# Mutating a nanobody against a Coriobacteriales ATP-binding protein

The target is an ATP-binding protein from Coriobacteriales, possibly a single domain of it.

Target sequence: MSQNVSITVPADPEYARPVRMLAANLAVLAGLSVEDVEDARMVAEEGFVWCCATEPDAVAIEFKVGEGNVAISYAFGPSELAEDDQTSTYAELILSAVCDECSYDEATRTLRLTKSADVADA

Starting nanobody, numbered sequentially along the chain: QVQLQESGGGLVEAGGSLRLSCLGSGLTLSDFQVGWFRQAPGKEREFVASIVRSGSYTNYADSVKGRFTISRDNAKNTVYLQMSSLKPEDTAVYYCAGRDWYGEAVWGQGTQVTVSS

The predicted pose of the binder on its target:
Amino acid sequence: MSQNVSITVPADPEYARPVRMLAANLAVLAGLSVEDVEDARMVAEEGFVWCCATEPDAVAIEFKVGEGNVAISYAFGPSELAEDDQTSTYAELILSAVCDECSYDEATRTLRLTKSADVADA
Amino acid sequence: QVQLQESGGGLVEAGGSLRLSCLGSGLTLSDFQVGWFRQAPGKEREFVASIVRSGSYTNYADSVKGRFTISRDNAKNTVYLQMSSLKPEDTAVYYCAGRDWYGEAVWGQGTQVTVSS
């Protein structure tokens, strides 16, 4: 079905670079187009930086890699994503526009992002 | 002081064109992914367009694809939004915003665009 790749990184925006590079490479393995790989790179970075803004100790990241699909889950500790935080507003607007699916589950403190290829070409 | 300043807004007839500028002050905009966003009265702020730090990749809302073009000139510390074939529903306050590798997002003050029929 899909393959899982998991990492845990410090909640430090400097680690966004390794995170987006891994996401891009996994998107290539998933068979995404060049444009969709660039989208995956962008959403992975924005999602990670959003998690870092809540100042957890670390961010646990799971990539689910399928045919034409990459789903990214970020699990992080308790956070107060303030309703008037300029950074979370920026991230939400970018993620909702670029991801195919984007959701945050407050109960589990989990952000989920999905980027899928256009299956009409297959 | 770190700021983004939008300019180029105004009143334009439907079918017309405007070019918005987003100038960085106290920051090196080439380190920033930058986007344009807009908010019509009584509506939620929405994404319009974005451009990556290198300028090699852009993204657009479906409602503006083919009509708007985002670009950047890093030597001038500026990001642009070229708007063409404007419609009354494009009337809004337009904001530029960006985020670098480390920083929190920085938002501009907004510039009003009004498209008359």

All structures and binding changes described here were predicted by computer, and none was measured.

## 1. G35→I and E104→Q

The binder's G35, in CDR1, only grazed the target's Y90, while E104, in CDR3, brushed the target's T87. Replacing them with isoleucine and glutamine was likely a setback.

The model could not place this variant on the target with confidence. Isoleucine may have crowded Y90, but the two mutations came together, so neither could be singled out.

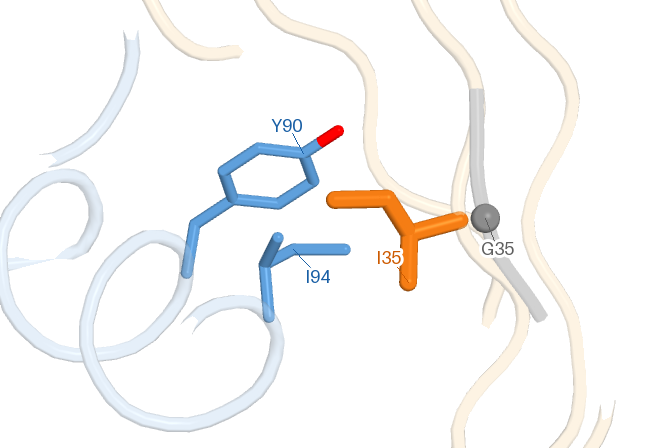
G35→I near the target's Y90 and I94, with the variant overlaid on the earlier pose; old side chains are gray, new ones orange and target residues blue. The close-ups each come from a single predicted structure, whose polar contacts are dashed; the text counts only contacts that most of the models share.

## 2. A105→V

In CDR3, A105 rested against the target's T87 and Y90, and its backbone hydrogen-bonded to T87. With valine there, predicted affinity fell below that of the starting design.

No reliable pose emerged. Valine branches right beside the backbone, and its extra bulk may have kept the chain from approaching T87.

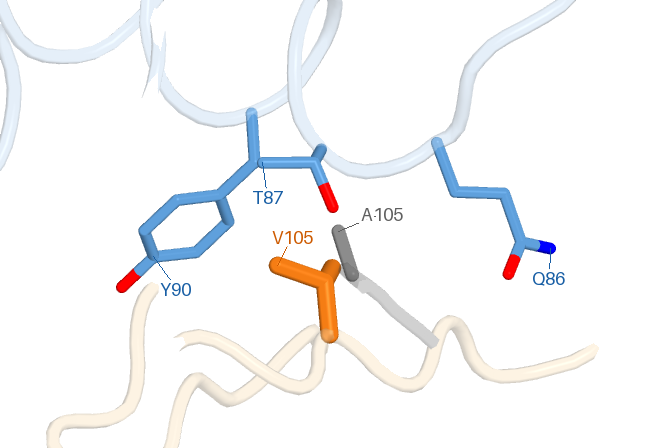
A105→V beside the target's Q86, T87 and Y90.

## 3. R99→S and A105→L

The binder's R99, also in CDR3, formed salt bridges with the target's E45 and E46 and lay along V49 and Y90. It became serine, while A105, against T87 and Y90, became leucine. The result was predicted to be a poorer binder than the running best.

Its placement was uncertain. Serine has neither arginine's charge nor its reach, and leucine needs much more room than alanine, so either mutation could have been responsible.

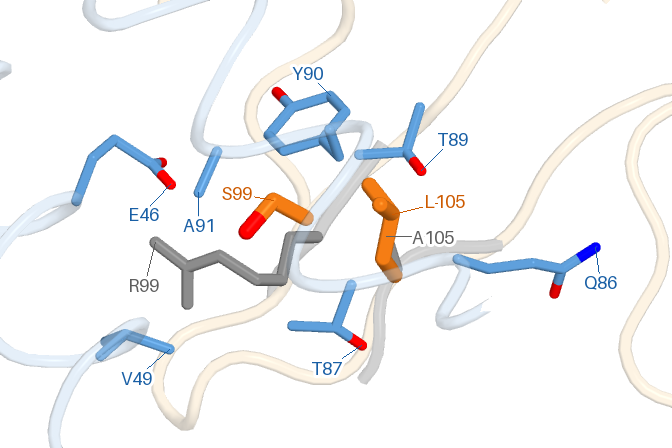
R99→S and A105→L overlaid on the earlier pose, near target residues including E46, V49, T87 and Y90.

## 4. A105→S

Serine added just a hydroxyl to A105, the binder's alanine against the target's T87 and Y90. The predicted effect on binding was unfavorable.

Even this small addition left the pose in doubt. Taken with the valine result, it suggested a snug site with little tolerance for either extra bulk or a polar group.

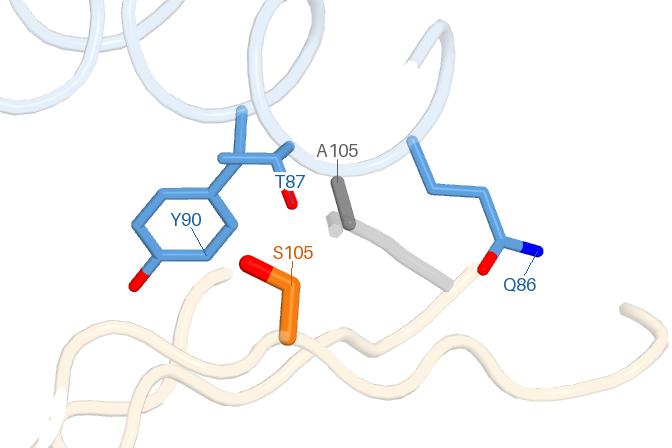
A105→S with the target's Q86, T87 and Y90.

## 5. V34→T

V34, in CDR1, had only marginal contact with the target's Y90. Compared with the running best, V34→T was predicted to reduce affinity.

The model found no convincing arrangement, which so faint a contact does not explain. This position usually faces a nanobody's core, where a hydroxyl might have unsettled the support for CDR1.

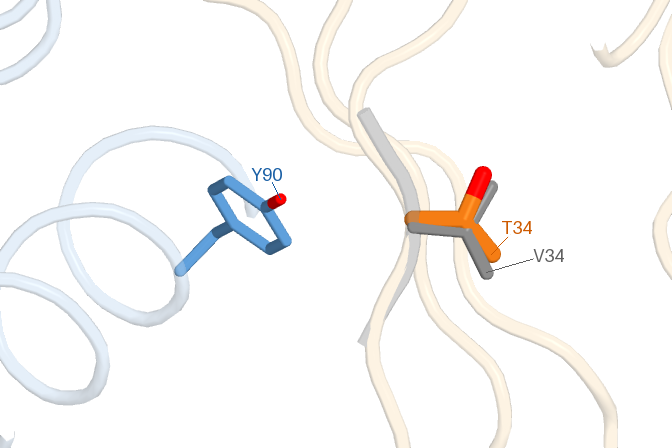
V34→T near the target's Y90, superimposed on the earlier design's pose.

## 6. E104→K

This mutation reversed the charge of the binder's E104, which just skimmed the target's T87. The variant was predicted to bind better, and it became the running best.

K104 lay against the target's A53 and hydrogen-bonded to its backbone. The binder's W101 gained contact with the target's P13 and E14, although the binder's Y57 lost a hydrogen bond to the backbone of the target's E35. Lysine's long, flexible side chain may have helped seat CDR3, and its positive charge plausibly suited this acidic target better than glutamate did.

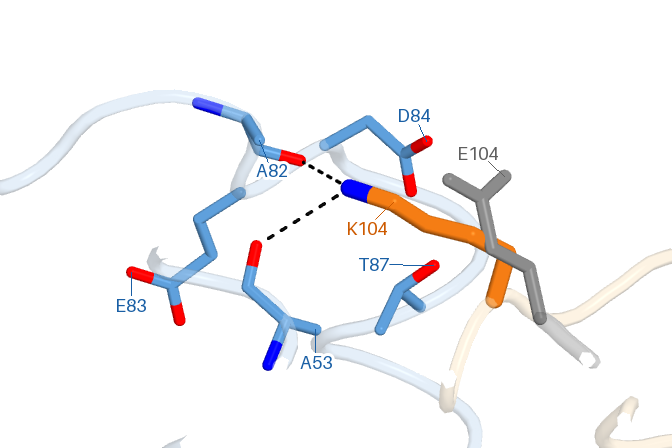
E104→K among the target's A53, E83, D84 and T87.

## 7. Y102→F

In the new running best, the CDR3 residue Y102 sat at the fringe of the target's P13, V49 and A53. Removing its hydroxyl with Y102→F was likely a major setback.

The complex no longer had a dependable pose. Tyrosine's light contacts offered no clear explanation for so large a drop.

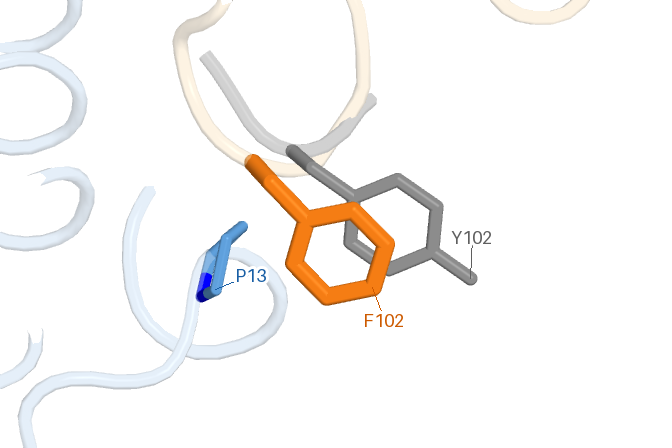
Y102→F next to the target's P13.

## 8. Y102→N

The same binder tyrosine, loosely touching the target's P13, V49 and A53, was changed to the smaller, polar asparagine. Affinity was predicted to fall.

N102 kept only a glancing contact with P13. The binder's W101 came away from the target's P13 and E14, and the binder's R99 lost its salt bridge to E45 while gaining a hydrogen bond to the backbone of T87. Position 102 may therefore have mattered mainly through its influence on the shape of CDR3.

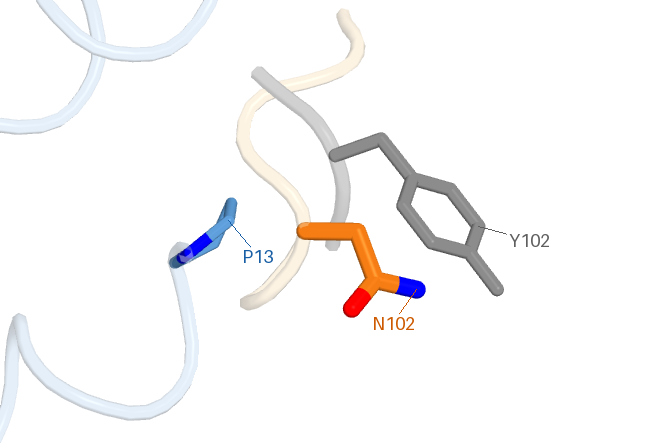
Y102→N beside the target's P13.

## 9. G35→N

The binder's G35, at the edge of the target's Y90, was replaced with asparagine. This was expected to be a much poorer binder than the running best.

The model could not settle on a binding mode. Both substitutions tried here added a side chain where there had been none, so glycine may have been leaving necessary room for Y90.

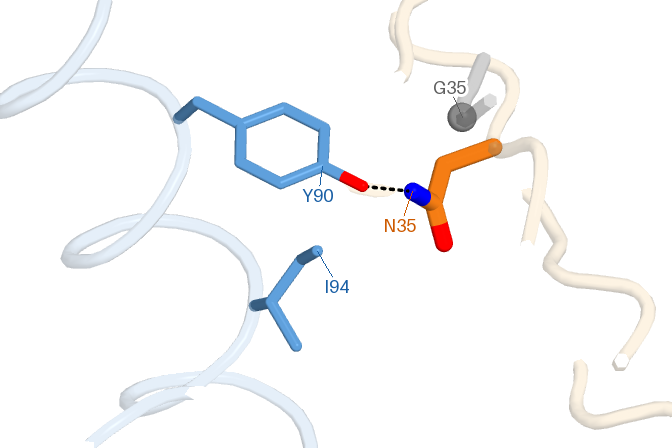
G35→N near the target's Y90 and I94.

## 10. A105→Q

Glutamine brought a long, polar side chain to the binder's position 105, where alanine nestled against the target's T87 and Y90. The prediction for binding was strongly unfavorable.

Again there was no trustworthy pose. Every replacement for A105 had been larger than alanine, and all had fared worse whatever their polarity, which pointed to limited space.

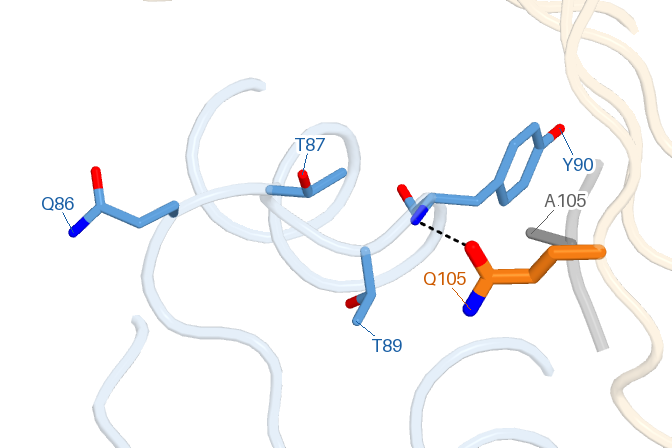
A105→Q with the target's Q86, T87, T89 and Y90.

## 11. K104→N

The binder's K104 leaned on the target's A53 and hydrogen-bonded to its backbone. Relative to the running best, K104→N was predicted to reduce affinity.

N104 lost the A53 contacts and merely brushed T87, as glutamate had. Removing the original negative charge was apparently not the whole benefit of lysine: its reach, its positive charge or both seemed to count.

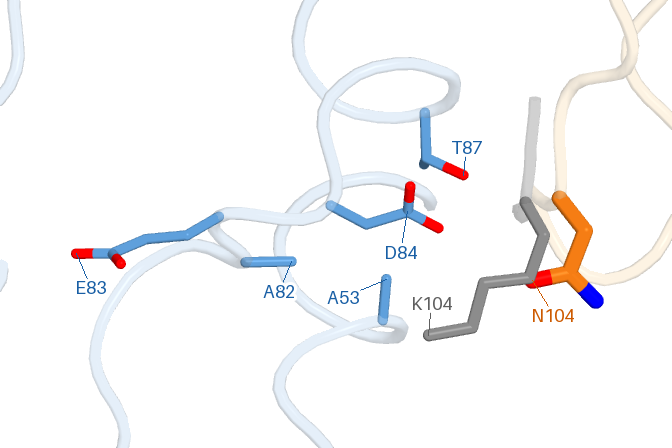
K104→N among the target's A53, E83, D84 and T87.

## 12. Q33→P and Y102→F

In CDR1, Q33 hydrogen-bonded to the target's E46 and Y90, while Y102 in CDR3 lightly touched the target's P13, V49 and A53. The variant with proline and phenylalanine at these positions was predicted to bind far better, and it became the running best with both mutations.

P33 fitted against the target's M42, E46 and I94, with a backbone hydrogen bond to Y90. F102 touched the same residues as tyrosine, just as faintly. In the binder's framework, F37, R45 and F47 lost contact with the target's Y90, L93 and I94, respectively.

Y102→F alone had fared very badly on the same background, so proline appeared to make the difference, perhaps by stiffening CDR1 and offering a compact, nonpolar surface. It was never tried alone, however, so the two mutations may have depended on each other.

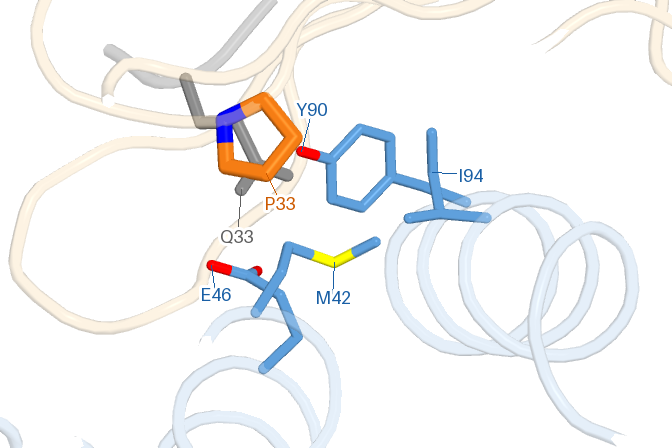
Q33→P with the target's M42, E46, Y90 and I94.

## 13. S50→Y

S50, in CDR2, hardly reached the target's I94. S50→Y was likely an improvement, and it was carried forward in the new running best.

Y50 pressed against the target's M42, E46 and I94 and hydrogen-bonded to E46. The binder's F37, R45 and F47 regained their lost contacts, while P33 gave up its close fit with M42 and E46 and its hydrogen bond to Y90. Tyrosine seemed to fill space that serine had left empty, with a ring for the hydrophobic side chains and a hydroxyl for the glutamate.

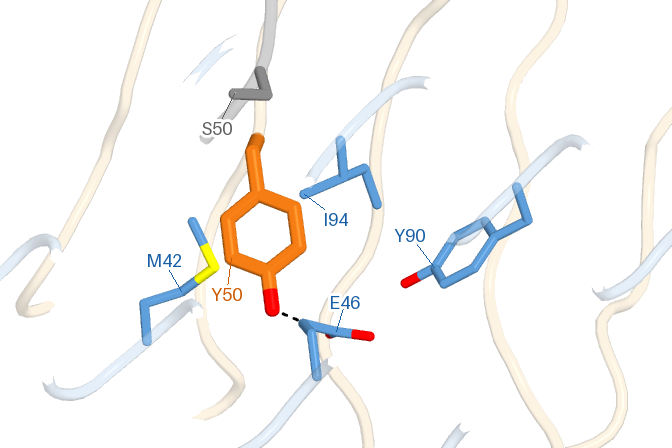
S50→Y with the target's M42, E46, Y90 and I94.

## 14. Y50→K

The binder's Y50, wedged among the target's M42, E46 and I94 and hydrogen-bonded to E46, was exchanged for lysine. Predicted affinity dropped steeply.

K50 kept only the M42 contact and formed no salt bridge with E46. The binder's Y57 also lost its packing against the target's D39 and M42, though the binder's W107 gained contact with L93. A positive charge was apparently no substitute for a broad aromatic ring in this partly hydrophobic site.

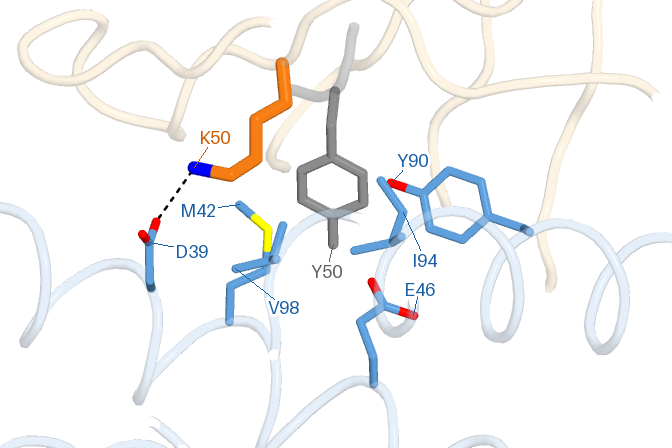
Y50→K near target residues including D39, M42, E46 and I94.

## 15. Y50→S and K104→E

Two binder positions returned to their starting residues: Y50, which contacted the target's M42, E46 and I94, and K104, which rested on A53. The combination was modelled as a far poorer binder than the running best.

It could not be positioned with any certainty. Variant 12 had held a pose with serine at 50 and differed from this one only at 104, so lysine seemed to remain valuable even alongside P33 and F102.

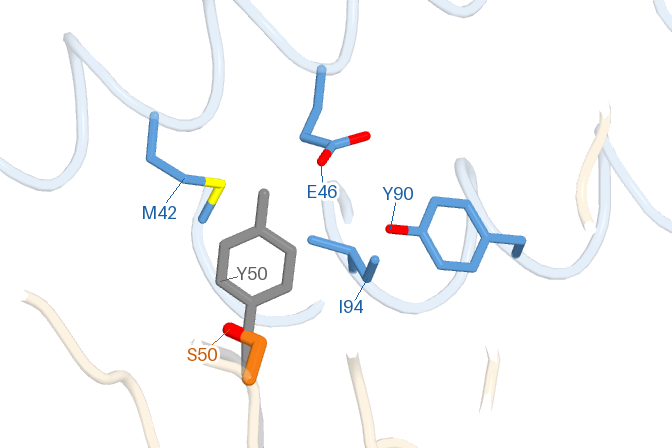
Y50→S near the target's M42, E46, Y90 and I94, with the variant laid over the earlier pose.

## 16. A97→G

The binder's A97, at the base of CDR3, set its methyl group against the target's Y90. Trimming it to glycine had an unfavorable predicted effect on binding.

G97 scarcely met Y90. The binder's Y57 recovered its hydrogen bond to the backbone of the target's E35 but lost contact with M42. Removing the methyl probably left a small gap beside Y90, and glycine may also have loosened the backbone.

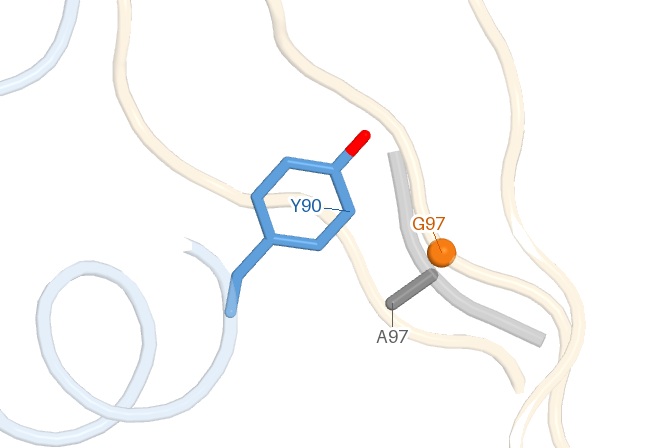
The binder's A97→G beside the target's Y90.

## 17. P33→L and G103→S

By now, the binder's P33 only skirted the target's E46 and Y90, and G103 in CDR3 lay loosely against the target's V49, A53 and T87. Together, P33→L and G103→S were predicted to reduce affinity sharply.

No credible pose remained. Proline restricts a backbone and glycine allows unusual turns, so either mutation could have reshaped its loop, and their effects could not be separated.

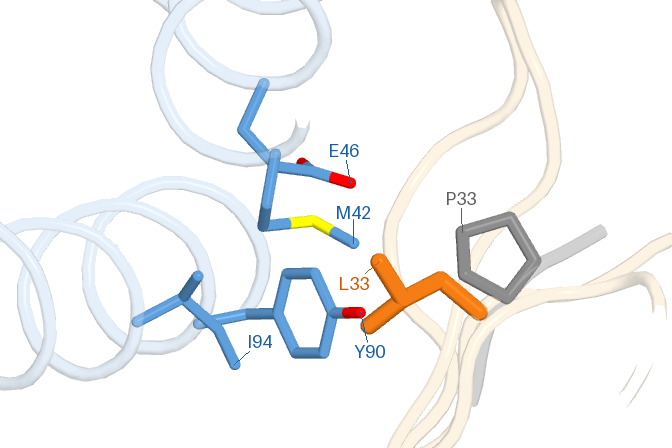
P33→L with the target's M42, E46, Y90 and I94.

## 18. A97→I

Isoleucine put a larger, branched side chain in place of the binder's A97, against the target's Y90. This variant was expected to bind much worse than the running best.

I97 still contacted Y90, but the pose shifted, and the binder's F37, R45 and F47 came away from the target's Y90, L93 and I94. The extra bulk likely pushed the two surfaces out of register. With glycine also predicted to bind less well, alanine looked like the best fit.

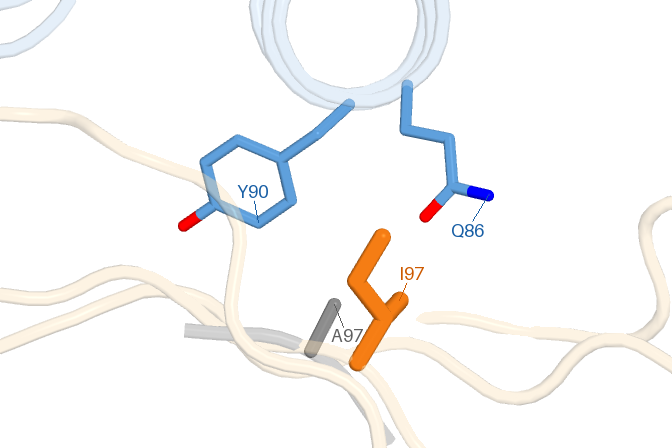
The binder's A97→I near the target's Q86 and Y90.

## What this target wants from a binder

The best design overall was variant 13, carrying Q33→P, S50→Y, Y102→F and E104→K. It had a confidently modelled interface and was predicted to bind far better than the starting nanobody.

Final sequence: QVQLQESGGGLVEAGGSLRLSCLGSGLTLSDFPVGWFRQAPGKEREFVAYIVRSGSYTNYADSVKGRFTISRDNAKNTVYLQMSSLKPEDTAVYYCAGRDWFGKAVWGQGTQVTVSS

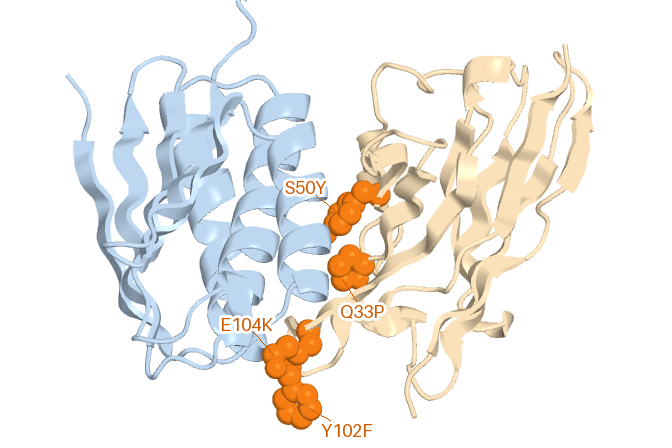
The final complex, with the target in pale blue, the binder in pale orange and the side chains that differ from the start as orange spheres.

The predictions favored a close fit around the target's helical Y90, L93 and I94. The binder's F37, R45, F47 and W107 covered this region with large framework side chains, though they were never varied. Close to Y90, small residues did best: glycine at binder position 35 and alanine at 97 and 105.

The target's acidic patch was met by positive charges and hydrogen-bond donors. The binder's R53 paired with E45, R99 paired with E45 and E46, and Y57 and N59 hydrogen-bonded to D39. None of these was mutated alone, and R53 also sat near the like charge of the target's R20. At binder position 50, the predictions favored tyrosine, which could cover the target's M42 and I94 while hydrogen-bonding to E46. At 104 they favored lysine, long enough to reach the target's A53.

In the binder's loops, the predictions favored proline at 33 together with phenylalanine at 102, and supported keeping V34. They argued against added bulk at 35, 97 or 105, glycine at 97, serine or lysine at 50, glutamate or asparagine at 104, and Y102→F without the accompanying proline.